How does an antibody grip a surface that mixes long, charged side chains with small polar ones and patches of hydrocarbon? This site on elongation factor Tu from Actinomycetes sets a loop rich in arginine and lysine beside strands carrying methionine, phenylalanine and threonine. Any polar group buried there gives up water and needs a partner in return.

The target sequence is: MGFFRKSEARDAPASKPGTPFTFRVDDMFTITGRGRVFTGVVESGEVVIGTSAALVLDDRVLPGRVARIEARRRKSQTLRSGETGGVFLDGITTEDLPLRHSDGDMRVDVTALKGALIRSSD

The starting antibody Fv is: VH: EVKLVESGGGLVQPGGSRKLSCAASGFTFDDYYMAWVRQAPGKGPEWVAFIPWDDDDTYYADTVTGRFTISRENAKNTLYLEMSSLRSEDTAMYYCARGMREGWYSGGLDYWGQGTSVTVSS VL: DVVMTQTPLSLPVSLGDQASISCRSSQSLVNDDGNTNLHWYLQKPGQSPKLLIYKASNRFSGVPDRFSGSGSGTDFTLKISRVEAEDLGVYFCSQSIQLPITFGGGTKLEIK

The two are predicted to dock like this:
């Protein structure tokens, strides 16, 4: 994966309208060839591809950028308030996330991600 | 009934080119990742490429990168593999296969065609 | 690349026997999300591969219940409780945890 090269995407200019958004994370999946998707629901505003956004956890705030959105089995440019879907964030590595050791492997602690927020940061 | 039918194989000289086709029916083609997998005589399968439901995000094995191009025409329910600069080690049966989808999970190849043979020989 | 190693290479059986086929991966196939990215295929003579088991233990549609998959991490087993003639052929395991997707070298199930 191109984790290290994508960590620099934080400085990219925002391409979204001025509307703030909040997306609540219910779960996380890793899709081969695509990477991590945070699944959940938009609580307010509208998620737009290219938007600077942060993953807000209990103990840290991780800056990122909305790289991809999927809804109803399709790539989408946006996800509106009340809609469920998946949000892919650039700029966040596995080591940035809450981790759990399991039999010598480092894995994301998905339970710790439930209820986290992805918020517009501009 | 899901059906995948490959065509376009045959005998080709080293350095030559071929375009394989795969006609799909029995499912909503636009909803699925599609793949090419090849199998040399007496060997196990080797993944070659896959393409999601649009052609923006193509993926290739290192052994074919820069020489092969996967594409699809969703309006025609057809998957393609353009092969150039062919080598003797490209000799194989070429299968069209459908990527499994189960909710947010993506992995495995649930239906395969019967294959089309490509032989690269002087 | 993830290396998939199958044993045995050849498994001679009598009809009605139980059969077990082993697959080992060079790294864990359990993703961060808890899914196990290990799949089993059967290739009968003259045919293309067909999916039998996905995510280590789930039977694909139409697969008889005499087929079962088990295992965790790097060590996986496909079991056939009573071998029938239609089960003969070459079995492959495959991983989809990362690119390139890779397959084992195969196990040929054949009559003694």
């Amino acid at each position: 994966m191109g984790f290290f090269r994508k960590s620099e995407a934080r400085d990219a200019p925002a391409s979204k309208p001025g509307t703030p958004f909040t997306f609540r994370v219910d779960d996380m999946f890793t899709i081969t060839g695509r990477g991590r998707v945070f699944t959940g629901v938009v609580e307010s505003g509208e998620v737009v591809i290219g938007t600077s956004a942060a993953l807000v956890l209990d103990d840290r705030v991780l800056p990122g950028r909305v790289a991809r959105i999927e809804a109803r089995r399709r790539k989408s440019q946006t996800l509106r308030s009340g809609e469920t879907g998946g949000v892919f964030l650039d700029g966040i590595t596995t080591e940035d996330l809450p981790l759990r050791h399991s039999d010598g492997d480092m894995r994301v602690d998905v339970t710790a991600l439930k209820g986290a927020l992805i918020r517009s940061s501009d | 009934e899901v059906k995948l039918v490959e065509s376009g194989g045959g005998l080709v000289q080293p350095g030559g080119s071929r375009k394989l086709s795969c006609a799909a029916s029995g499912f909503t083609f636009d909803d699925y990742y599609m793949a090419w997998v090849r199998q040399a005589p007496g060997k196990g399968p080797e993944w070659v490429a896959f393409i999601p439901w649009d052609d923006d995000d193509t993926y290739y094995a290192d052994t074919v990168t820069g020489r092969f191009t996967i594409s699809r025409e969703n309006a025609k329910n057809t998957l393609y593999l353009e092969m150039s600069s062919l080598r003797s080690e490209d000799t194989a049966m070429y299968y069209c296969a459908r990527g499994m989808r189960e909710g947010w999970y993506s992995g495995g190849l649930d239906y395969w065609g019967q294959g089309t043979s490509v032989t690269v020989s002087s | 690349d993830v290396v998939m190693t199958q044993t045995p290479l050849s498994l001679p059986v009598s009809l009605g026997d139980q059969a077990s086929i082993s697959c080992r991966s060079s790294q864990s196939l359990v993703n961060d999300d808890g899914n196990t990215n290990l799949h089993w295929y059967l290739q009968k003579p003259g045919q293309s591969p067909k999916l039998l088991i996905y995510k280590a233990s789930n039977r694909f549609s139409g697969v008889p219940d005499r087929f079962s998959g088990s295992g965790s991490g790097t060590d996986f087993t496909l079991k056939i409780s009573r071998v029938e003639a239609e089960d003969l052929g070459v079995y492959f395991c495959s991983q989809s945890i990362q690119l390139p997707i890779t397959f084992g070298g195969g196990t040929k199930l054949e009559i003694k």

Numbering runs sequentially along each chain, with no antibody scheme applied. All structures and binding effects here are computed, and none has been measured.

At the outset, heavy-chain Trp104 lies across the target's Phe29, Val37, Thr39, Glu70, Gly85 and Gly86, while heavy-chain Trp53 rests against Glu70, Arg73 and Arg74. The light chain's CDR-L1 loop runs along target residues 28 to 30 and reaches Arg107 and Val108. Each variant adds one mutation to the running best, initially this design.

Heavy-chain Y33W, in CDR-H1, leaves predicted affinity about the same. Tyr33 donates or accepts hydrogen bonds through its hydroxyl, and here it bonds to the target's Arg34. Tryptophan instead leans on Ile31 and Arg34, apparently an even trade of polar contact for packing. Tyrosine stays for now.

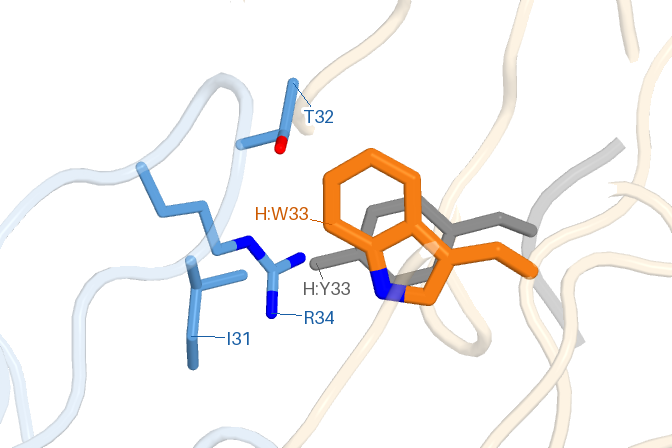
Heavy-chain Y33W beside target Ile31, Thr32 and Arg34, with the old side chain gray, the new one orange and the target's residues blue. In every panel, a dashed line is a polar contact in that particular model; a bond that most other predictions lack is treated as absent in the text.

Light-chain D33Y, in CDR-L1, is strongly disfavored by the calculation. Asp33 nestles against the target's Met28 and Phe29 and hydrogen-bonds to the backbone of Thr30. With tyrosine, the model cannot settle on a reliable binding arrangement. The large ring may be unable to reproduce that close polar fit, and the aspartate is kept.

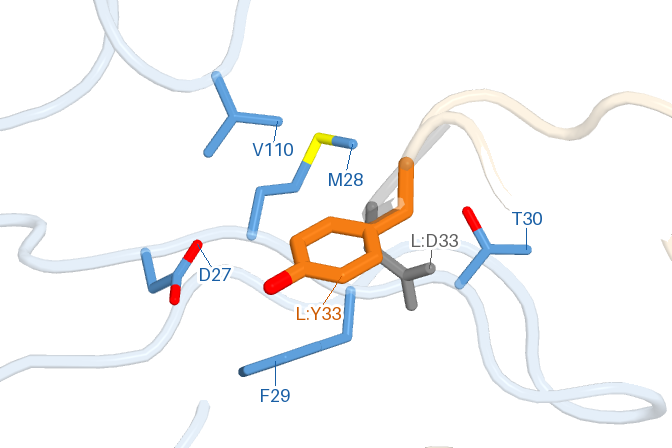
Light-chain D33Y with target Met28, Phe29, Thr30 and Val110.

With light-chain V30S, also in CDR-L1, the ranking hardly moves. Valine sits against the target's Arg107; serine keeps that contact and adds hydrogen bonds to Asp105 and Arg107. Such bonds may only repay the cost of shedding water, and the mutation is not adopted.

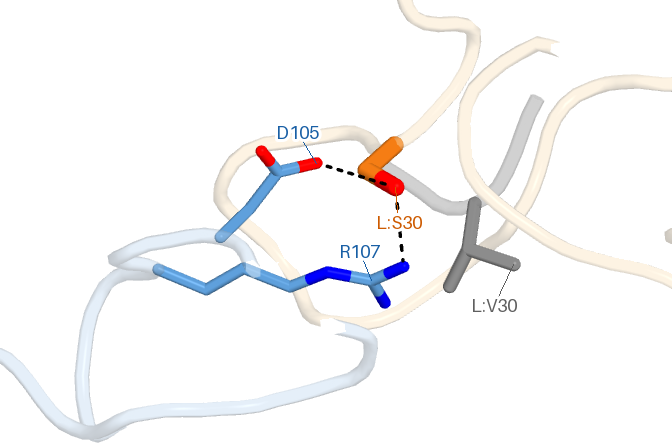
Light-chain V30S near target Asp105 and Arg107.

Heavy-chain D31T, in CDR-H1, makes no real difference to predicted binding. Asp31's salt bridge to the target's Arg74 gives way to a threonine contact with Arg73. Neighboring heavy-chain Asp30 picks up Arg74, which probably covers the loss. The running best is unchanged.

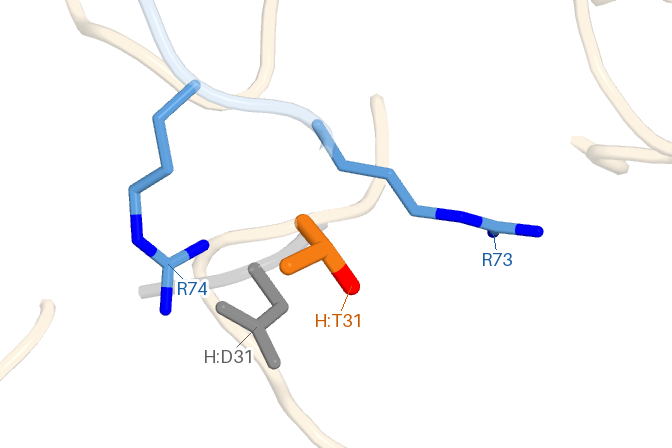
Heavy-chain D31T near target Arg73 and Arg74.

Predicted affinity decreases sharply with heavy-chain P52K, in CDR-H2. Proline lies against the target's Arg34, and lysine brings a positive charge close to that same arginine. The antibody repositions, and although heavy-chain Asp31 finds new salt bridges, heavy-chain Asp57 loses the target's Arg68. Repulsion is a likely cause, perhaps compounded by losing proline's rigidity. Proline remains.

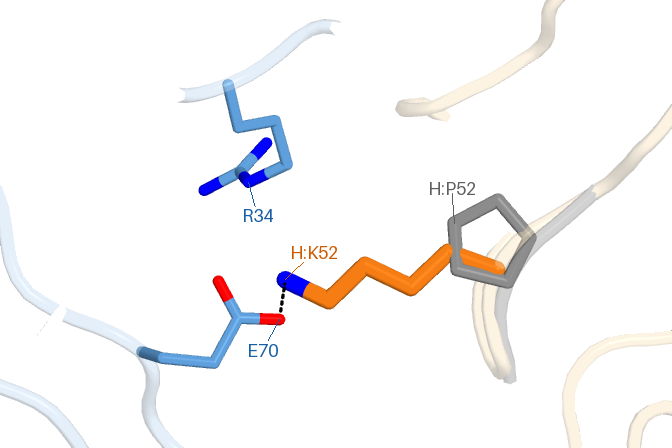
Heavy-chain P52K with target Arg34 and Glu70, the old binder laid onto the new pose.

Light-chain L99D, in CDR-L3, ranks level with the running best and is set aside. Leucine contacts the target's Thr32, whereas aspartate only grazes Thr32 and Gly33. Heavy-chain Asp30 also gains a salt bridge to Arg74. The leucine's contact seems to contribute little.

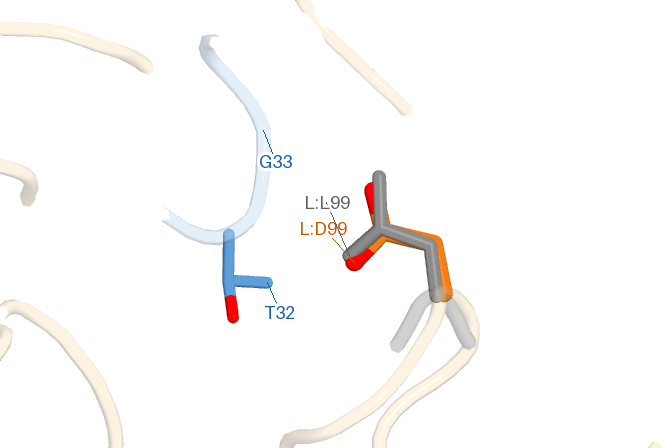
Light-chain L99D beside target Thr32 and Gly33.

Heavy-chain Y33D is predicted to boost binding and becomes the running best. The tyrosine's hydrogen bond to the target's Arg34 disappears, and the aspartate holds no consistent contact in this model. Elsewhere, heavy-chain Asp30 and Asp54 gain salt bridges to Arg74 and Lys75, while heavy-chain Pro52, Asp57 and Tyr59 each lose some contact. These exchanges do not clearly explain the gain. Extra negative charge near a basic surface is a plausible reason, and something the earlier tryptophan could not supply.

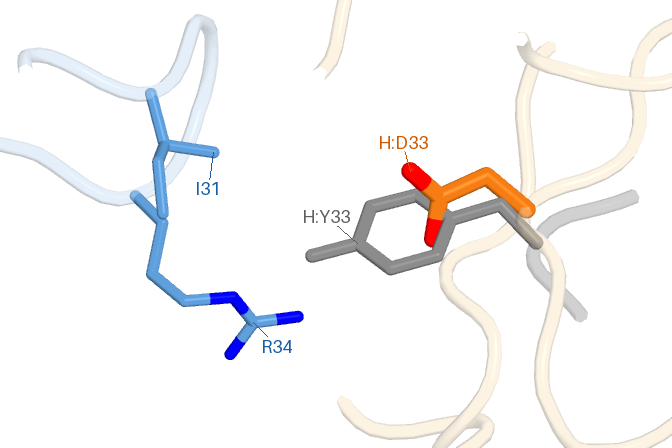
Heavy-chain Y33D with target Ile31 and Arg34.

The calculation is indifferent to light-chain D32E, in CDR-L1. In the running best, Asp32 forms a salt bridge with the target's Arg36, hydrogen-bonds to Thr30 and Thr94, and touches Val108. Glutamate preserves all of this, adding contact with Met28 and a backbone hydrogen bond to Val108. The site appears to accommodate the longer acid without rewarding it, so aspartate stays.

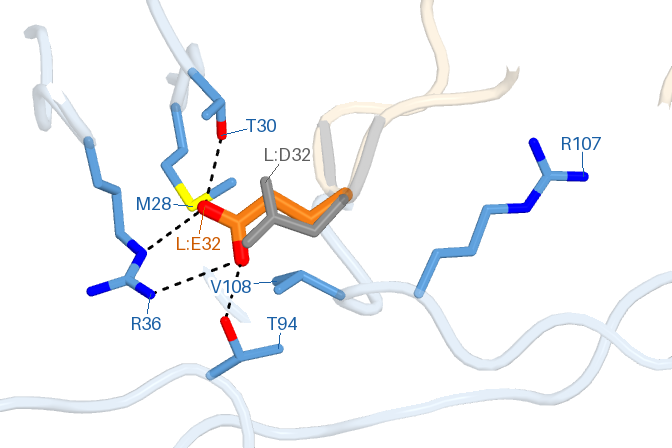
Light-chain D32E among target Met28, Thr30, Arg36, Thr94 and Val108.

Light-chain D32S ranks far worse and is dropped. Serine hydrogen-bonds to the target's Thr30, and its backbone pairs with Val108, but the links to Arg36 and Thr94 are gone and the antibody sits differently. Set beside the glutamate result, this suggests that the carboxylate matters more than the exact length of the side chain.

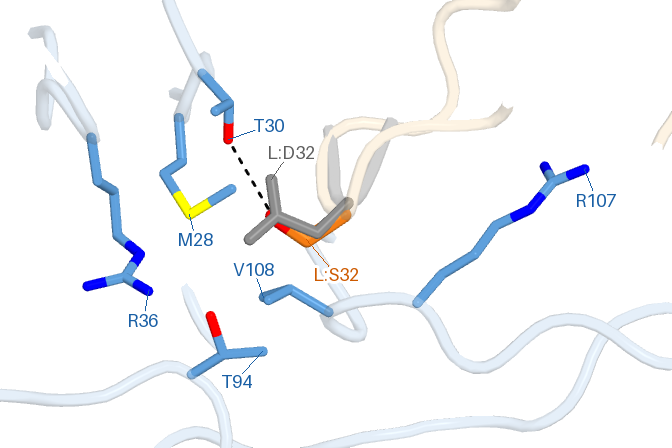
Light-chain D32S among target Thr30, Arg36, Thr94 and Val108.

Light-chain D33V makes the antibody less likely to bind, by the model. Aspartate's contacts with the target's Met28, Phe29 and Thr30, including the bond to the Thr30 backbone, are replaced by a valine contact with Val110. The binding arrangement changes, and light-chain Asn31 loses Thr30 as well. With both valine and tyrosine disfavored, this position seems to need a compact hydrogen-bond acceptor despite its greasy neighbors. Asp33 is retained.

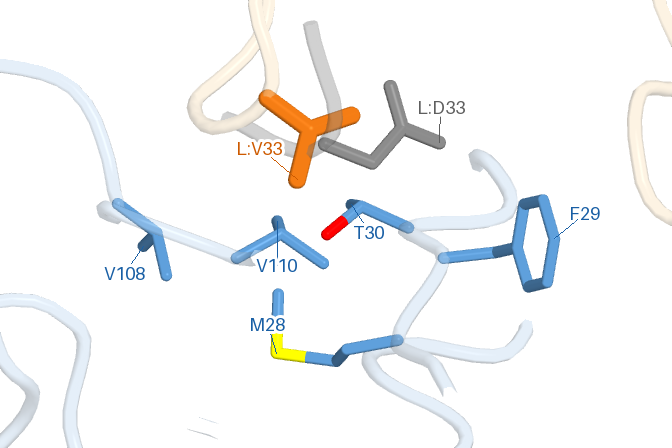
Light-chain D33V with target Met28, Phe29, Thr30 and Val110.

Light-chain S28K, in CDR-L1, is predicted to diminish binding. Serine only brushes the target's Asp105, while lysine lies against it and forms a salt bridge, so the contacts alone do not account for the decline. Immobilizing a flexible lysine near the target's Arg107 might cost more than the ion pair returns. Serine stays.

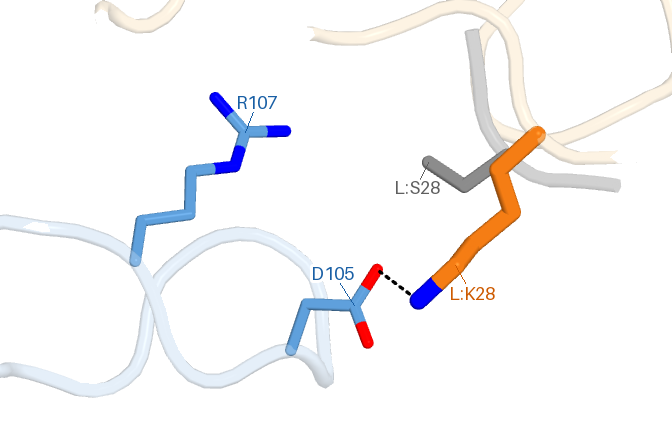
Light-chain S28K near target Asp105 and Arg107.

For light-chain N31D, in CDR-L1, predicted affinity falls steeply. Asparagine rests against the target's Thr30, but aspartate makes only glancing contact with Thr30 and Arg107. Its neighbors suffer too: light-chain Asp32 loses its hydrogen bonds to Thr30 and Thr94, and light-chain Asp33 loses Met28. New heavy-chain contacts, including a salt bridge from Asp33 to the target's Arg34, do not compensate. Swapping an amide for another acid beside these aspartates probably unsettles the loop, and the mutation is rejected.

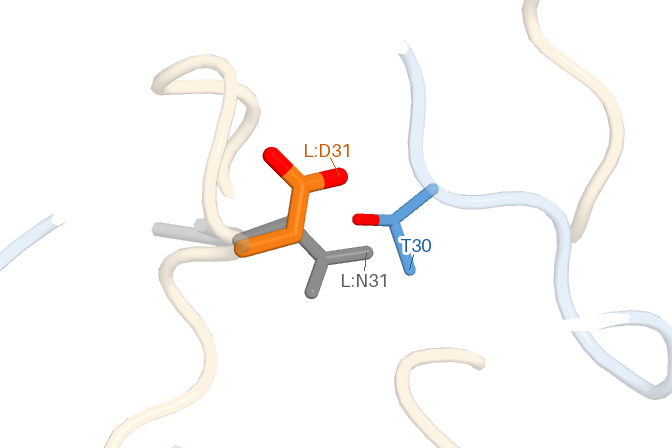
Light-chain N31D beside target Thr30.

Heavy-chain S106Q, in CDR-H3, is favored by the calculation and is carried forward alongside Y33D. Serine scarcely reaches the target's Ile31 and Thr32, whereas the longer glutamine settles against Ile31. Light-chain Asn31 also gains a hydrogen bond to the Thr30 backbone. Glutamine may fill a gap and help seat the neighboring light-chain loop.

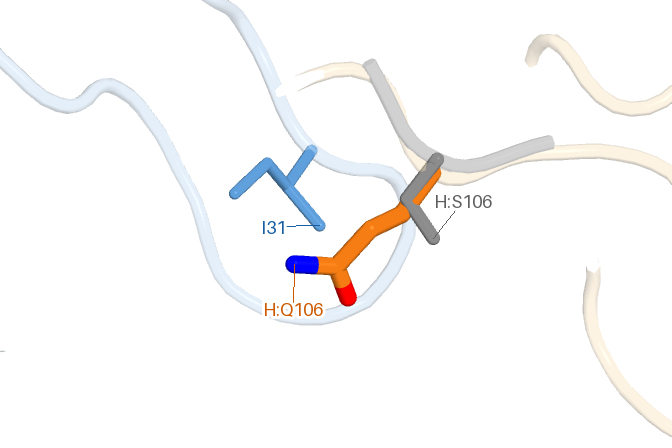
Heavy-chain S106Q beside target Ile31.

Predicted affinity increases with heavy-chain R101Y, in CDR-H3, which joins the running best. Arg101 forms a salt bridge with the target's Glu70, but it also presses against the like-charged Arg73. Tyrosine gives up the bridge and keeps the Arg73 contact without the repulsion; aromatic rings generally make good partners for arginine. Heavy-chain Asp31 gains a backbone hydrogen bond to Arg73 and heavy-chain Trp53 reaches Arg34, though heavy-chain Asp30, Asp31 and Asp54 lose salt bridges. Relief of the charge conflict plausibly outweighs those losses.

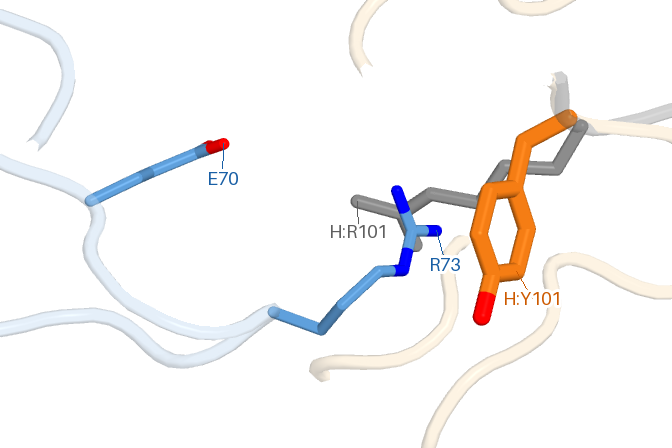
Heavy-chain R101Y with target Glu70 and Arg73.

Light-chain D32E, tried in this updated background, again leaves the ranking essentially unchanged. Both acids engage the target's Thr30, Arg36, Thr94 and Val108, and glutamate's added contact with Met28 brings no evident benefit. Aspartate is kept.

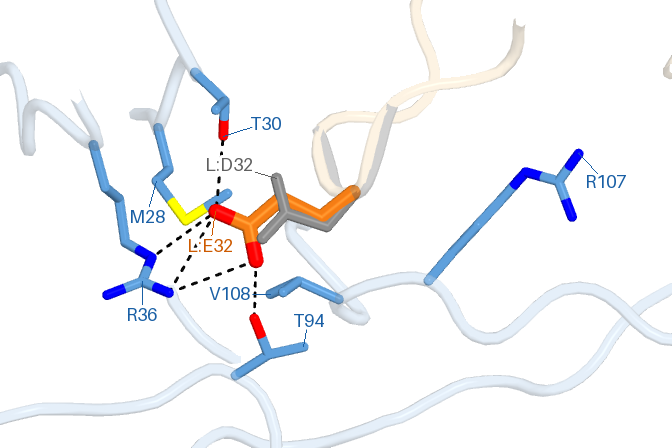
Light-chain D32E in the updated background, with target Met28, Thr30, Arg36, Thr94 and Val108.

The best design overall carries heavy-chain Y33D, S106Q and R101Y with the original light chain. It ranks far better than the start, and its interface is modelled with confidence. In this structure, heavy-chain Asp33 does form a salt bridge with the target's Arg34.

Its sequence is: VH: EVKLVESGGGLVQPGGSRKLSCAASGFTFDDYDMAWVRQAPGKGPEWVAFIPWDDDDTYYADTVTGRFTISRENAKNTLYLEMSSLRSEDTAMYYCARGMYEGWYQGGLDYWGQGTSVTVSS VL: DVVMTQTPLSLPVSLGDQASISCRSSQSLVNDDGNTNLHWYLQKPGQSPKLLIYKASNRFSGVPDRFSGSGSGTDFTLKISRVEAEDLGVYFCSQSIQLPITFGGGTKLEIK

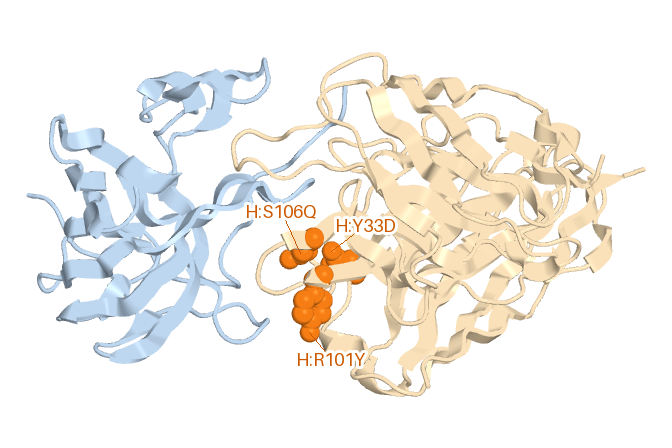
The whole final complex, with the target pale blue, the binder pale orange and the side chains that differ from the start as orange spheres.

For the basic part of this target, the predictions favor acids and aromatic rings. Heavy-chain aspartates at 31, 33, 54 and 56 between them meet Arg34, Arg68, Arg74 and Lys75, while heavy-chain Trp53 and Tyr101 lie against Arg73. Positive charge is best avoided at heavy-chain 52 and 101. Along the strands, heavy-chain Gln106 supplies the reach to touch Ile31, and heavy-chain Trp104 covers the patch around Phe29 and Val37, though neither tryptophan is tested by mutation.

At the target's Thr30, the predictions favor a precise polar fit: a neutral amide at light-chain 31, an acid of either length at light-chain 32 to meet Arg36 and Thr94, and aspartate rather than valine or tyrosine at light-chain 33. Light-chain 30 and 99 and heavy-chain 31 tolerate the changes tried. Charge pairing alone is a poor guide, since lysine at light-chain 28 gains a salt bridge yet lowers predicted affinity, and an extra acid at light-chain 31 is among the most disfavored changes.